Shaping a minibinder against a phage head protein

An arginine stands midway along a helix of the head completion/stabilization protein from Cellvibrionaceae, its long, charged side chain surrounded by small, greasy neighbours. That helix and the tail of the chain make up much of the site for a 92-residue minibinder. Nothing here was measured: all structures and outcomes come from computer prediction.

The target sequence is: MSFTGRTETFLAKTLANANGFFPELSLGDFQKQYRVPANLAQETVEQQLINAMGEVNQALEERATVWQAQGMGTLAELATAEGKTLVAFYFTAVYSRAKAWLLRDYQTFSRRDVADDSTQEGEDIYRALMVRSNAALRRLEGRSPHLTVELL

The starting binder is: MKKLTKKQRDELLEALAEGMVAFLFEKDDDLEDDDEVEKLVTKIYRSAKKAVDYLYDNDGDVYIDLEEFFDDDEKEDFYEFLKDDYGITLKR

Predicted structure:
Amino acid sequence: MSFTGRTETFLAKTLANANGFFPELSLGDFQKQYRVPANLAQETVEQQLINAMGEVNQALEERATVWQAQGMGTLAELATAEGKTLVAFYFTAVYSRAKAWLLRDYQTFSRRDVADDSTQEGEDIYRALMVRSNAALRRLEGRSPHLTVELL
Amino acid sequence: MKKLTKKQRDELLEALAEGMVAFLFEKDDDLEDDDEVEKLVTKIYRSAKKAVDYLYDNDGDVYIDLEEFFDDDEKEDFYEFLKDDYGITLKR
Repeated sequence: MSFTGRTETFLAKTLANANGFFPELSLGDFQKQYRVPANLAQETVEQQLINAMGEVNQALEERATVWQAQGMGTLAELATAEGKTLVAFYFTAVYSRAKAWLLRDYQTFSRRDVADDSTQEGEDIYRALMVRSNAALRRLEGRSPHLTVELL
Repeated sequence: MKKLTKKQRDELLEALAEGMVAFLFEKDDDLEDDDEVEKLVTKIYRSAKKAVDYLYDNDGDVYIDLEEFFDDDEKEDFYEFLKDDYGITLKR
């Protein structure tokens, strides 16, 4: 007798995006594509997706206003010059960030028993996921960093 | 060469790693395996971290082994992309 339907419900669940311009998120796609541990509670995974969606949407607020003023009804109507859809970058930005935060929380809970090497590896993975998210956000925002560095 | 502050080091690390990943996003339309992409981005971050930590600790040049990430044809394009889009000039 199975006492959990969370995995099946989890794969089918979508999260509405309160901003009608941005696409819905899929807990199932997130779990499969980013290899989110199936043993994490659905409530925990969902909350981090909501958090990441909110931060990404806030970062894109100005850009989305411009697109909507140009008559675009959804992000899906837009693509790069190379033909790659901006929706793909949006999912990368949200899902990478959500996984980074899940990993950070999971490691914090586990650190009471952890050796130094495992802690450093987890931090590097966390930072790399944030880098991936920010790179995808940059493609959506169209902004360059203002940092100028000359290295010999 | 003036020693970087911790804040400047962190900003350089983020920008360098983001620039390398952004360049890959523009050049590679075959990155479909998310496990391989995660491993690649982690390697990129670690390479950038090693280079920037060396500069931060030793006032030395920043060196990144681009052979692991980019073909010879791509390296010149990458240097120009990093300079134009991220404001970072690497020693060649």

The binder lays its first two helices across the target helix bearing that arginine, Arg132, while its final loop runs beside the target's tail, from Val149 to Leu152. Each variant makes two binder edits to the best design so far, and they are kept only if it improves on that design.

How would binding shift if the binder took on D35W and E38Y? It would probably weaken sharply. In the binder's second helix, Asp35 forms a salt bridge with the target's Arg35, and Glu38 forms one with its Lys99. Aromatic rings cannot supply those charges, which may be why the variant finds no reliable placement.

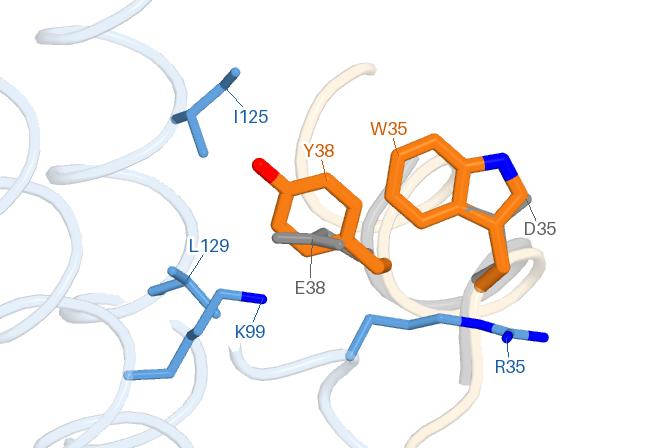
D35W and E38Y near the target's Arg35 and Lys99, with old side chains gray, new ones orange and target residues blue. In every panel, a dashed line is a polar contact in that particular model; a bond that most other predictions lack is treated as absent in the text.

Is there any benefit from Y45I and Y86N? None, the pair is a large predicted liability. The binder's Tyr45, in the second helix, lies across the target's Asp124, Arg127 and Ala128, and Tyr86, in the third, leans on and hydrogen-bonds to the target's Arg138. Smaller replacements plausibly cover less surface, though the modelled complex is too uncertain to show it.

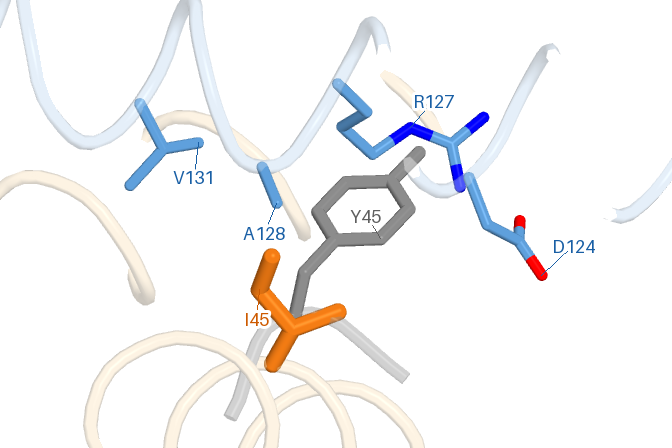
Y45I beside the target's Asp124, Arg127, Ala128 and Val131.

What's the verdict on A17I and D34V? Strongly unfavourable, with much weaker binding expected. Ala17, in the binder's first helix, meets the target's Val131, and the loop residue Asp34 pairs with its Arg132. Isoleucine may crowd the first spot, and valine removes the charge from the second. No convincing complex emerges to tell these apart.

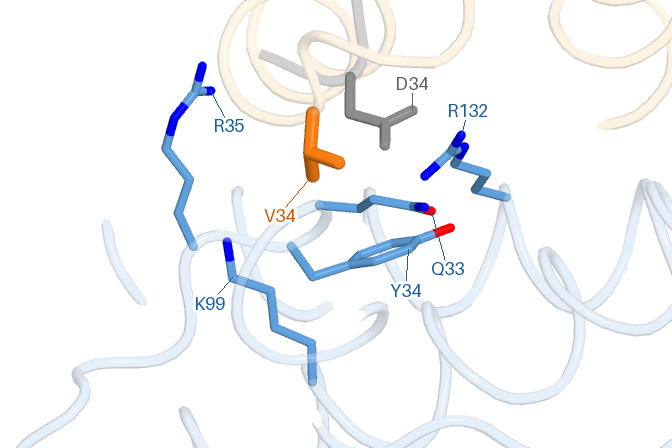
D34V with the target's Gln33, Tyr34 and Arg132.

What would T89H and L90Y, in the binder's final loop, do to binding? It would likely weaken. His89 keeps threonine's backbone hydrogen bonds to the target's Val149 and Leu151, and Tyr90 rests on Leu151 and Leu152, where leucine only grazed the former. However, the binder's Tyr86 loses its hydrogen bond to the target's Arg138, and its Met1 leaves Leu152. The added contact apparently does not pay.

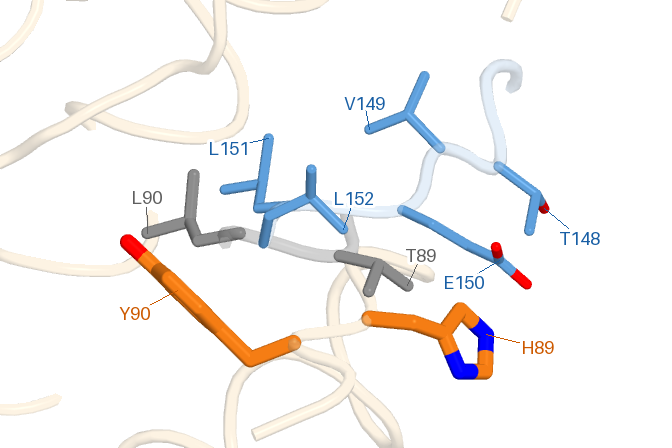
T89H and L90Y along the target's tail, from Thr148 to Leu152.

Does the binder gain from V21M and V41W? No, the model predicts weaker binding. In the first helix, Met21 keeps valine's contact with the target's Val131 but gives up Ala135. In the second, Trp41 leaves the target's Ala128 for Asp124, Arg127 and Val131. The whole binder shifts and its Ala17 comes off Val131, suggesting too much bulk between the helices.

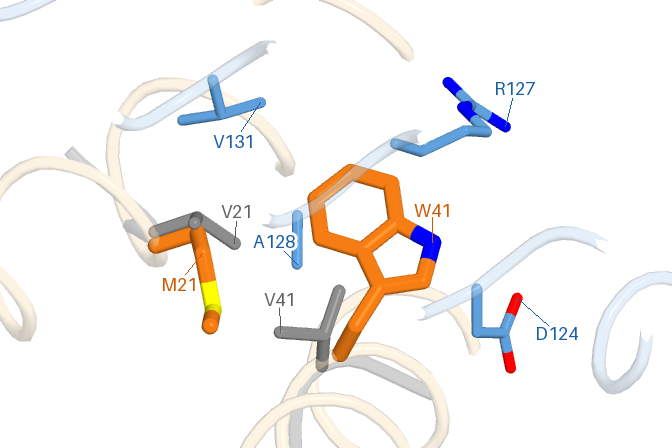
V21M and V41W near the target's Arg127, Ala128 and Val131, with the old binder laid onto the new pose.

How do F25L and D33Y fare? Very favourably, with a large predicted gain in binding. Leu25, at the far end of the first helix, still covers the target's Ala135 and Ala136, though it gives up Phe89. In the following loop, Asp33 had no lasting partner, whereas Tyr33 nestles against the target's Tyr34, Leu129 and Arg132.

A ring suits that mix of aromatic, greasy and arginine surfaces, and the binder's Val21 now reaches Arg132 too. The credit cannot be divided between the edits, and both are carried forward.

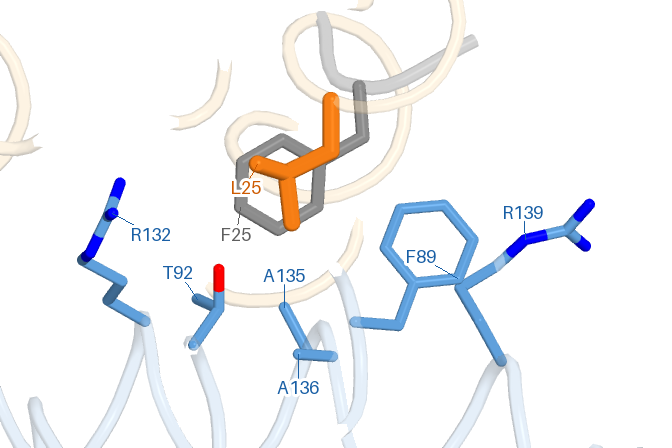
F25L among the target's Phe89, Thr92, Ala135 and Ala136.

How would binding respond to A17D and T89W? It would probably fall a long way. Asp17 brings a charge to where alanine met the target's hydrophobic Val131, a likely penalty. Trp89 adds bulk where threonine's backbone bonds to the target's tail. The binder's position becomes uncertain, so neither effect can be confirmed.

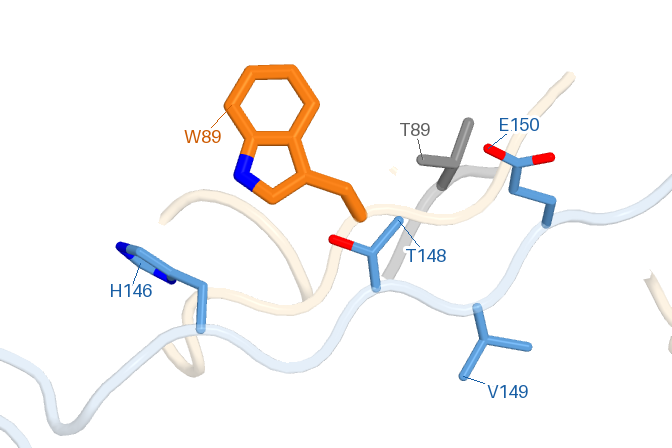
T89W beside the target's Thr148, Val149 and Glu150.

Is anything gained from E26L and F81M? No, the predicted cost is heavy. Glu26, in the binder's first helix, forms a salt bridge with the target's Arg139 that leucine cannot make. Phe81, in the third helix, has no regular target partner but may support the binder's own fold. The variant yields no dependable docking arrangement.

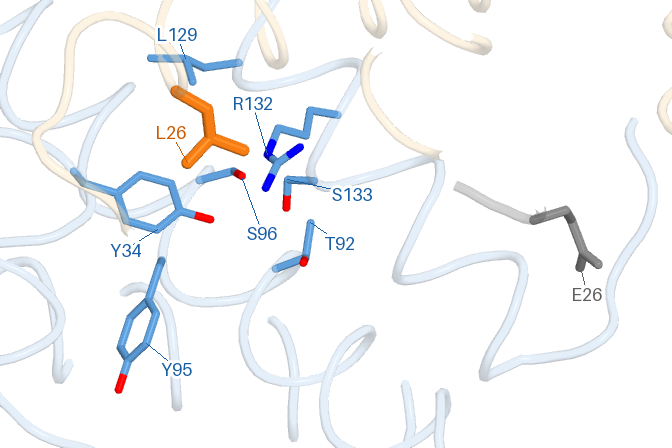
E26L with the target's Tyr34, Thr92, Leu129 and Arg132, the variant laid onto the earlier design's pose.

What's the verdict on the loop edits D61M and L90G? Unfavourable, with far weaker binding predicted. Met61 settles against the target's Leu152, which aspartate only brushed, and Gly90 stays as marginal to Leu151 as leucine was. The binder's Thr42 loses touch with the target's Asp124. These small changes hardly explain the drop, though glycine may loosen the final loop.

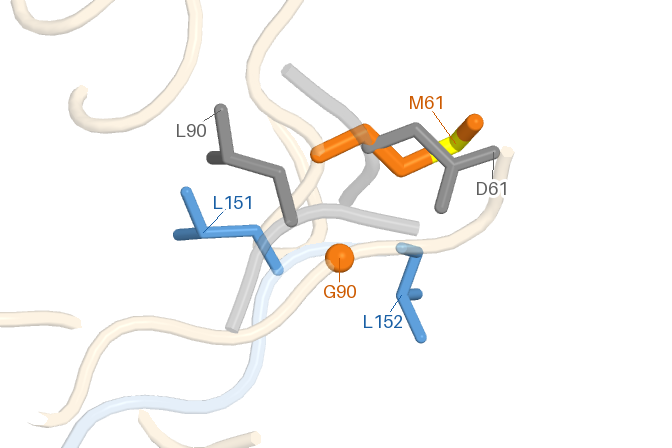
D61M and L90G near the target's Leu151 and Leu152.

How would binding shift with F81W and Y86M, both in the third helix? It would likely weaken. Position 81 stays clear of the target, and Met86 loses the contact that tyrosine was making with the target's Pro145. The binder also gives up Glu38's salt bridge to Lys99 and Thr89's backbone bond to Val149, so the disturbance seems to spread well beyond the edits.

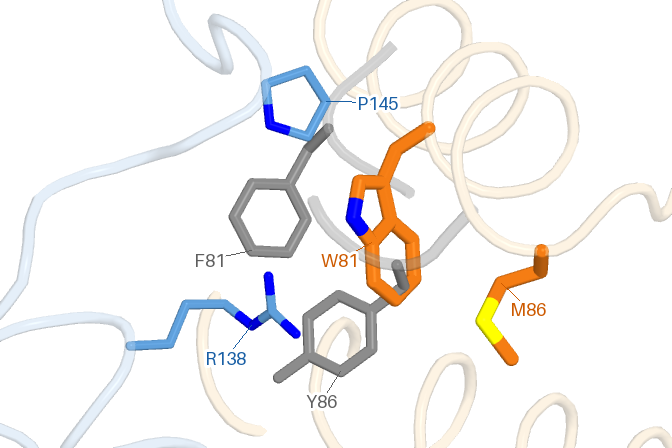
F81W and Y86M with the target's Arg138 and Pro145, the old binder laid onto the new pose.

Is there any benefit from A15V and L90P? None, binding is expected to suffer badly. Val15, in the first helix, reaches the target's Leu147 where alanine had no partner, while Pro90 loses leucine's faint touch on Leu151. The binder's Glu18 also slips off the target's Val131. Proline restricts the backbone and may sit poorly in a loop that pairs with the target's tail.

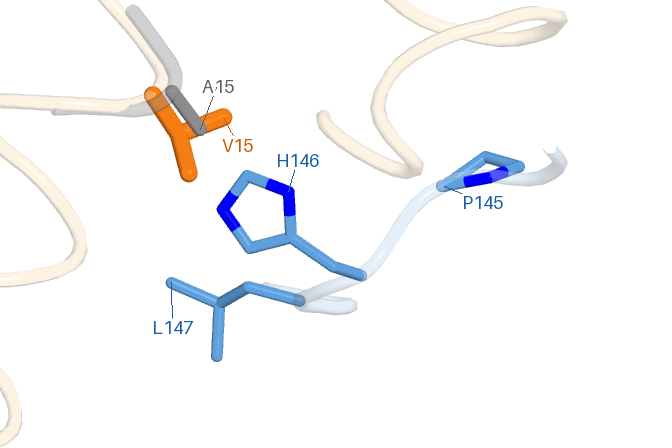
A15V near the target's Pro145, His146 and Leu147.

What about A22L and D34E? They are strongly unfavourable for predicted binding. Leu22, in the first helix, presses on the target's Ala135 and Arg139, which alanine only skimmed. Glu34 forms a salt bridge with Arg132, whereas aspartate by now just grazed the target's Gln33. Yet the binder's Leu31 loses its backbone bond to Arg132, and Tyr33 parts from the target's Tyr34. The new contacts may displace more useful ones.

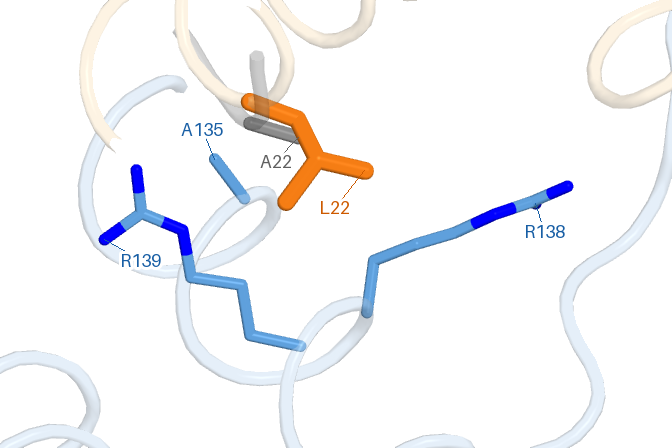
A22L beside the target's Ala135, Arg138 and Arg139.

How would binding change if D34E came with Y45F instead? It would probably weaken. This time Glu34 merely brushes the target's Gln33, and Phe45 covers Asp124, Arg127 and Ala128 as tyrosine did. The binder's Thr42 leaves Asp124, and Leu31 again loses its bond to Arg132. That repeated loss hints that Glu34 unsettles the loop, although tyrosine's missing hydroxyl could matter too.

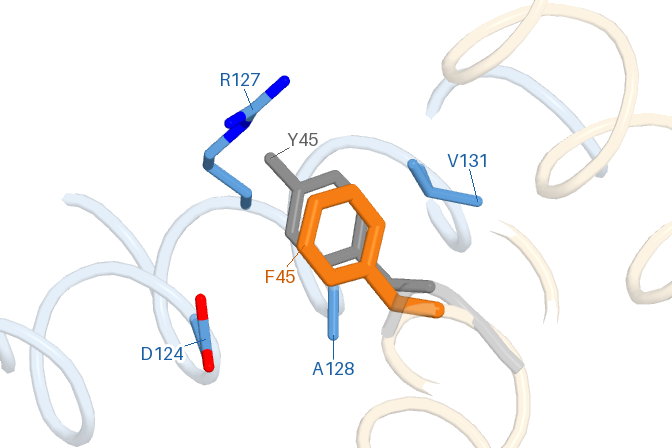
Y45F against the target's Asp124, Arg127 and Ala128.

Does the binder benefit from V41I and D85E? Yes, there is a clear predicted benefit. Ile41 keeps valine's contact with the target's Ala128 and extends to Leu129 and Arg132. One extra carbon seems to fill space that the much larger tryptophan did not suit. At the end of the third helix, Glu85 makes a backbone hydrogen bond to the target's Arg138, where aspartate had only fleeting contacts around Pro145. Either edit could be responsible, and both are kept.

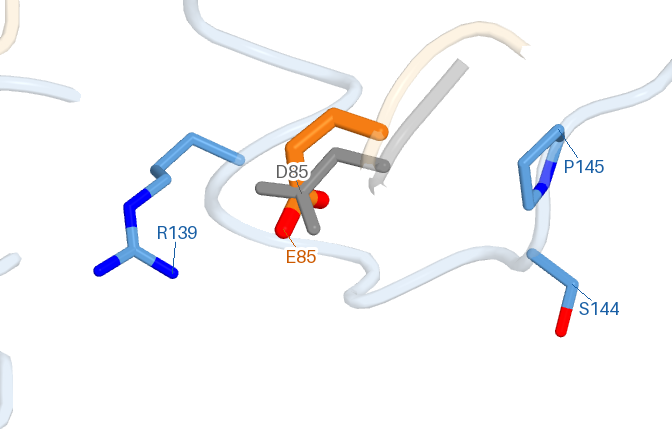
D85E near the target's Arg139, Ser144 and Pro145.

What's the verdict on E26R and Y33I? Unfavourable, with much weaker binding in the model. Arg26 keeps a backbone bond to the target's Lys84 and escapes a like charge at Glu82, but it replaces the salt bridge to Arg139 with two positive charges side by side. Ile33 still meets the target's Tyr34 and Arg132 but no longer reaches Leu129. Repulsion and lost coverage are both plausible causes.

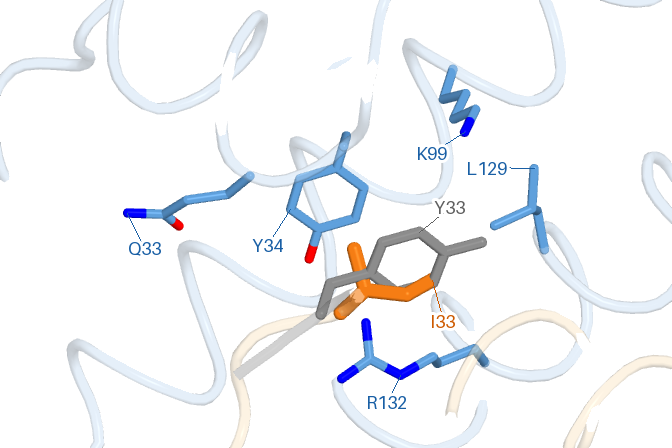
Y33I among the target's Tyr34, Leu129 and Arg132.

How would binding shift if the binder took on E18W and Y86H? It would likely weaken greatly. In the first helix, Trp18 keeps glutamate's contact with the target's Asn134 but trades Val131 for Ala135 and Arg138. His86 moves to Pro145, whereas tyrosine lay on Arg138. The binder's Glu85 and Gly87 lose their backbone bonds to Arg138 and Val149, perhaps because tryptophan intrudes on that corner.

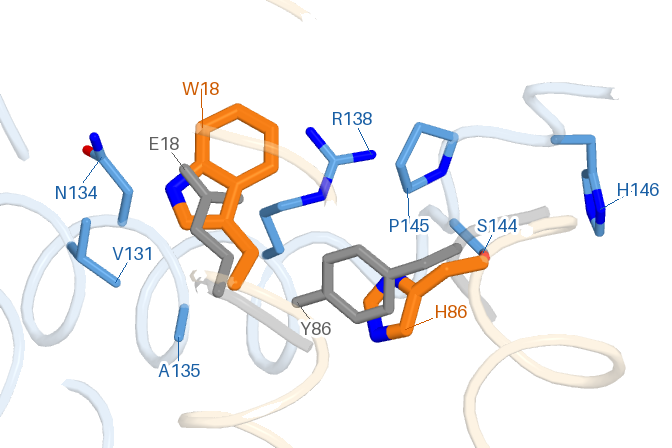
E18W and Y86H around the target's Val131, Asn134, Arg138 and Pro145.

Is any benefit expected from L25V and Y45E? None, they are a serious liability. The binder's Leu25 touches the target's Thr92, Ala135 and Ala136, a patch that the shorter valine may not span. Glu45 could in principle pair with the target's Arg127, but it replaces the ring covering that residue and Ala128, and brings its charge near Asp124. The model cannot place this variant with any assurance.

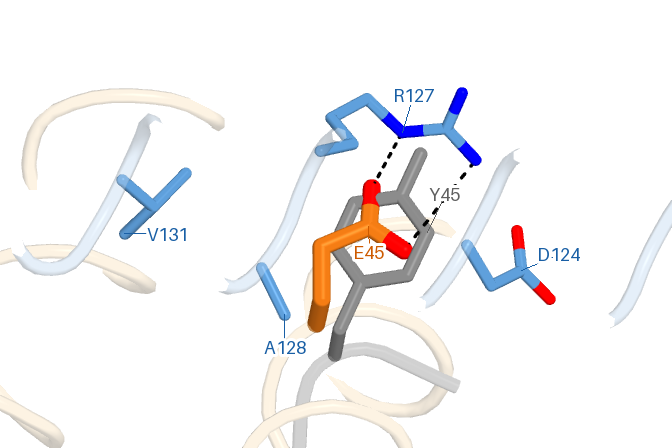
Y45E beside the target's Asp124, Arg127 and Ala128.

What's the verdict on the loop edits E32H and L90I? Neutral, with predicted binding about unchanged. His32 makes a backbone hydrogen bond to the target's Arg132, which glutamate only grazed. Ile90 sits more firmly on Leu151, and the binder's Lys91 gains a salt bridge with the target's Glu150. These additions bring no evident advantage, and the edits are not kept.

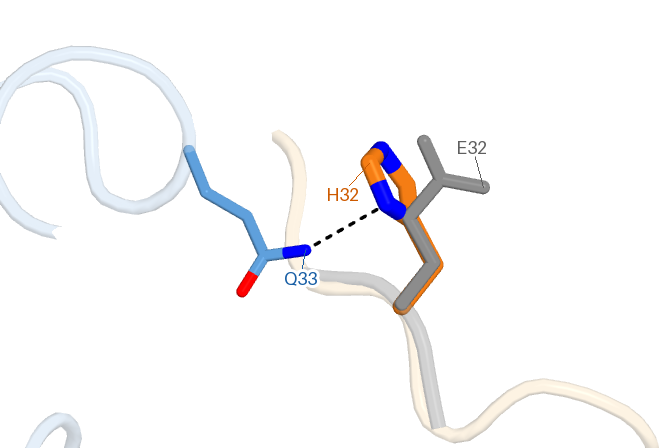
E32H next to the target's Gln33.

The best design overall carries F25L, D33Y, V41I and D85E. It is predicted to bind far better than the starting binder, with a confidently modelled interface.

Its sequence is: MKKLTKKQRDELLEALAEGMVAFLLEKDDDLEYDDEVEKLITKIYRSAKKAVDYLYDNDGDVYIDLEEFFDDDEKEDFYEFLKDEYGITLKR

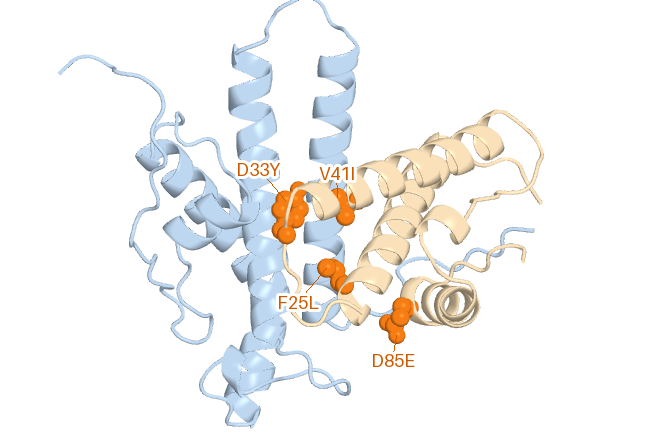
The final complex, with the target pale blue, the binder pale orange and side chains that differ from the start shown as orange spheres.

For this target, the predictions favour a close hydrophobic fit around Arg132. That means small binder residues at 17 and 21 against the target's Val131, leucine at 25 over Ala135 and Ala136, and isoleucine at 41 over Ala128 and Leu129. Tyrosines at binder positions 33, 45 and 86 lie against the target's Arg132, Arg127 and Arg138, respectively.

Around that core, they favour acidic binder residues at 26, 35 and 38, facing the target's Arg139, Arg35 and Lys99, and the binder's Arg46 opposite Asp124. Backbone bonds complete the interface, from the binder's Leu31 to Arg132, from Glu85 to Arg138, and from positions 87, 89 and 91 to the target's tail.

Since edits came in pairs, each warning is an inference. The predictions argue against extra bulk at binder positions 17, 18, 21 and 22, tryptophan at 41, glycine or proline at 90, and removing the salt-bridging acids or the three tyrosines. A new contact is not enough in itself, as several variants gain one and still lose predicted binding.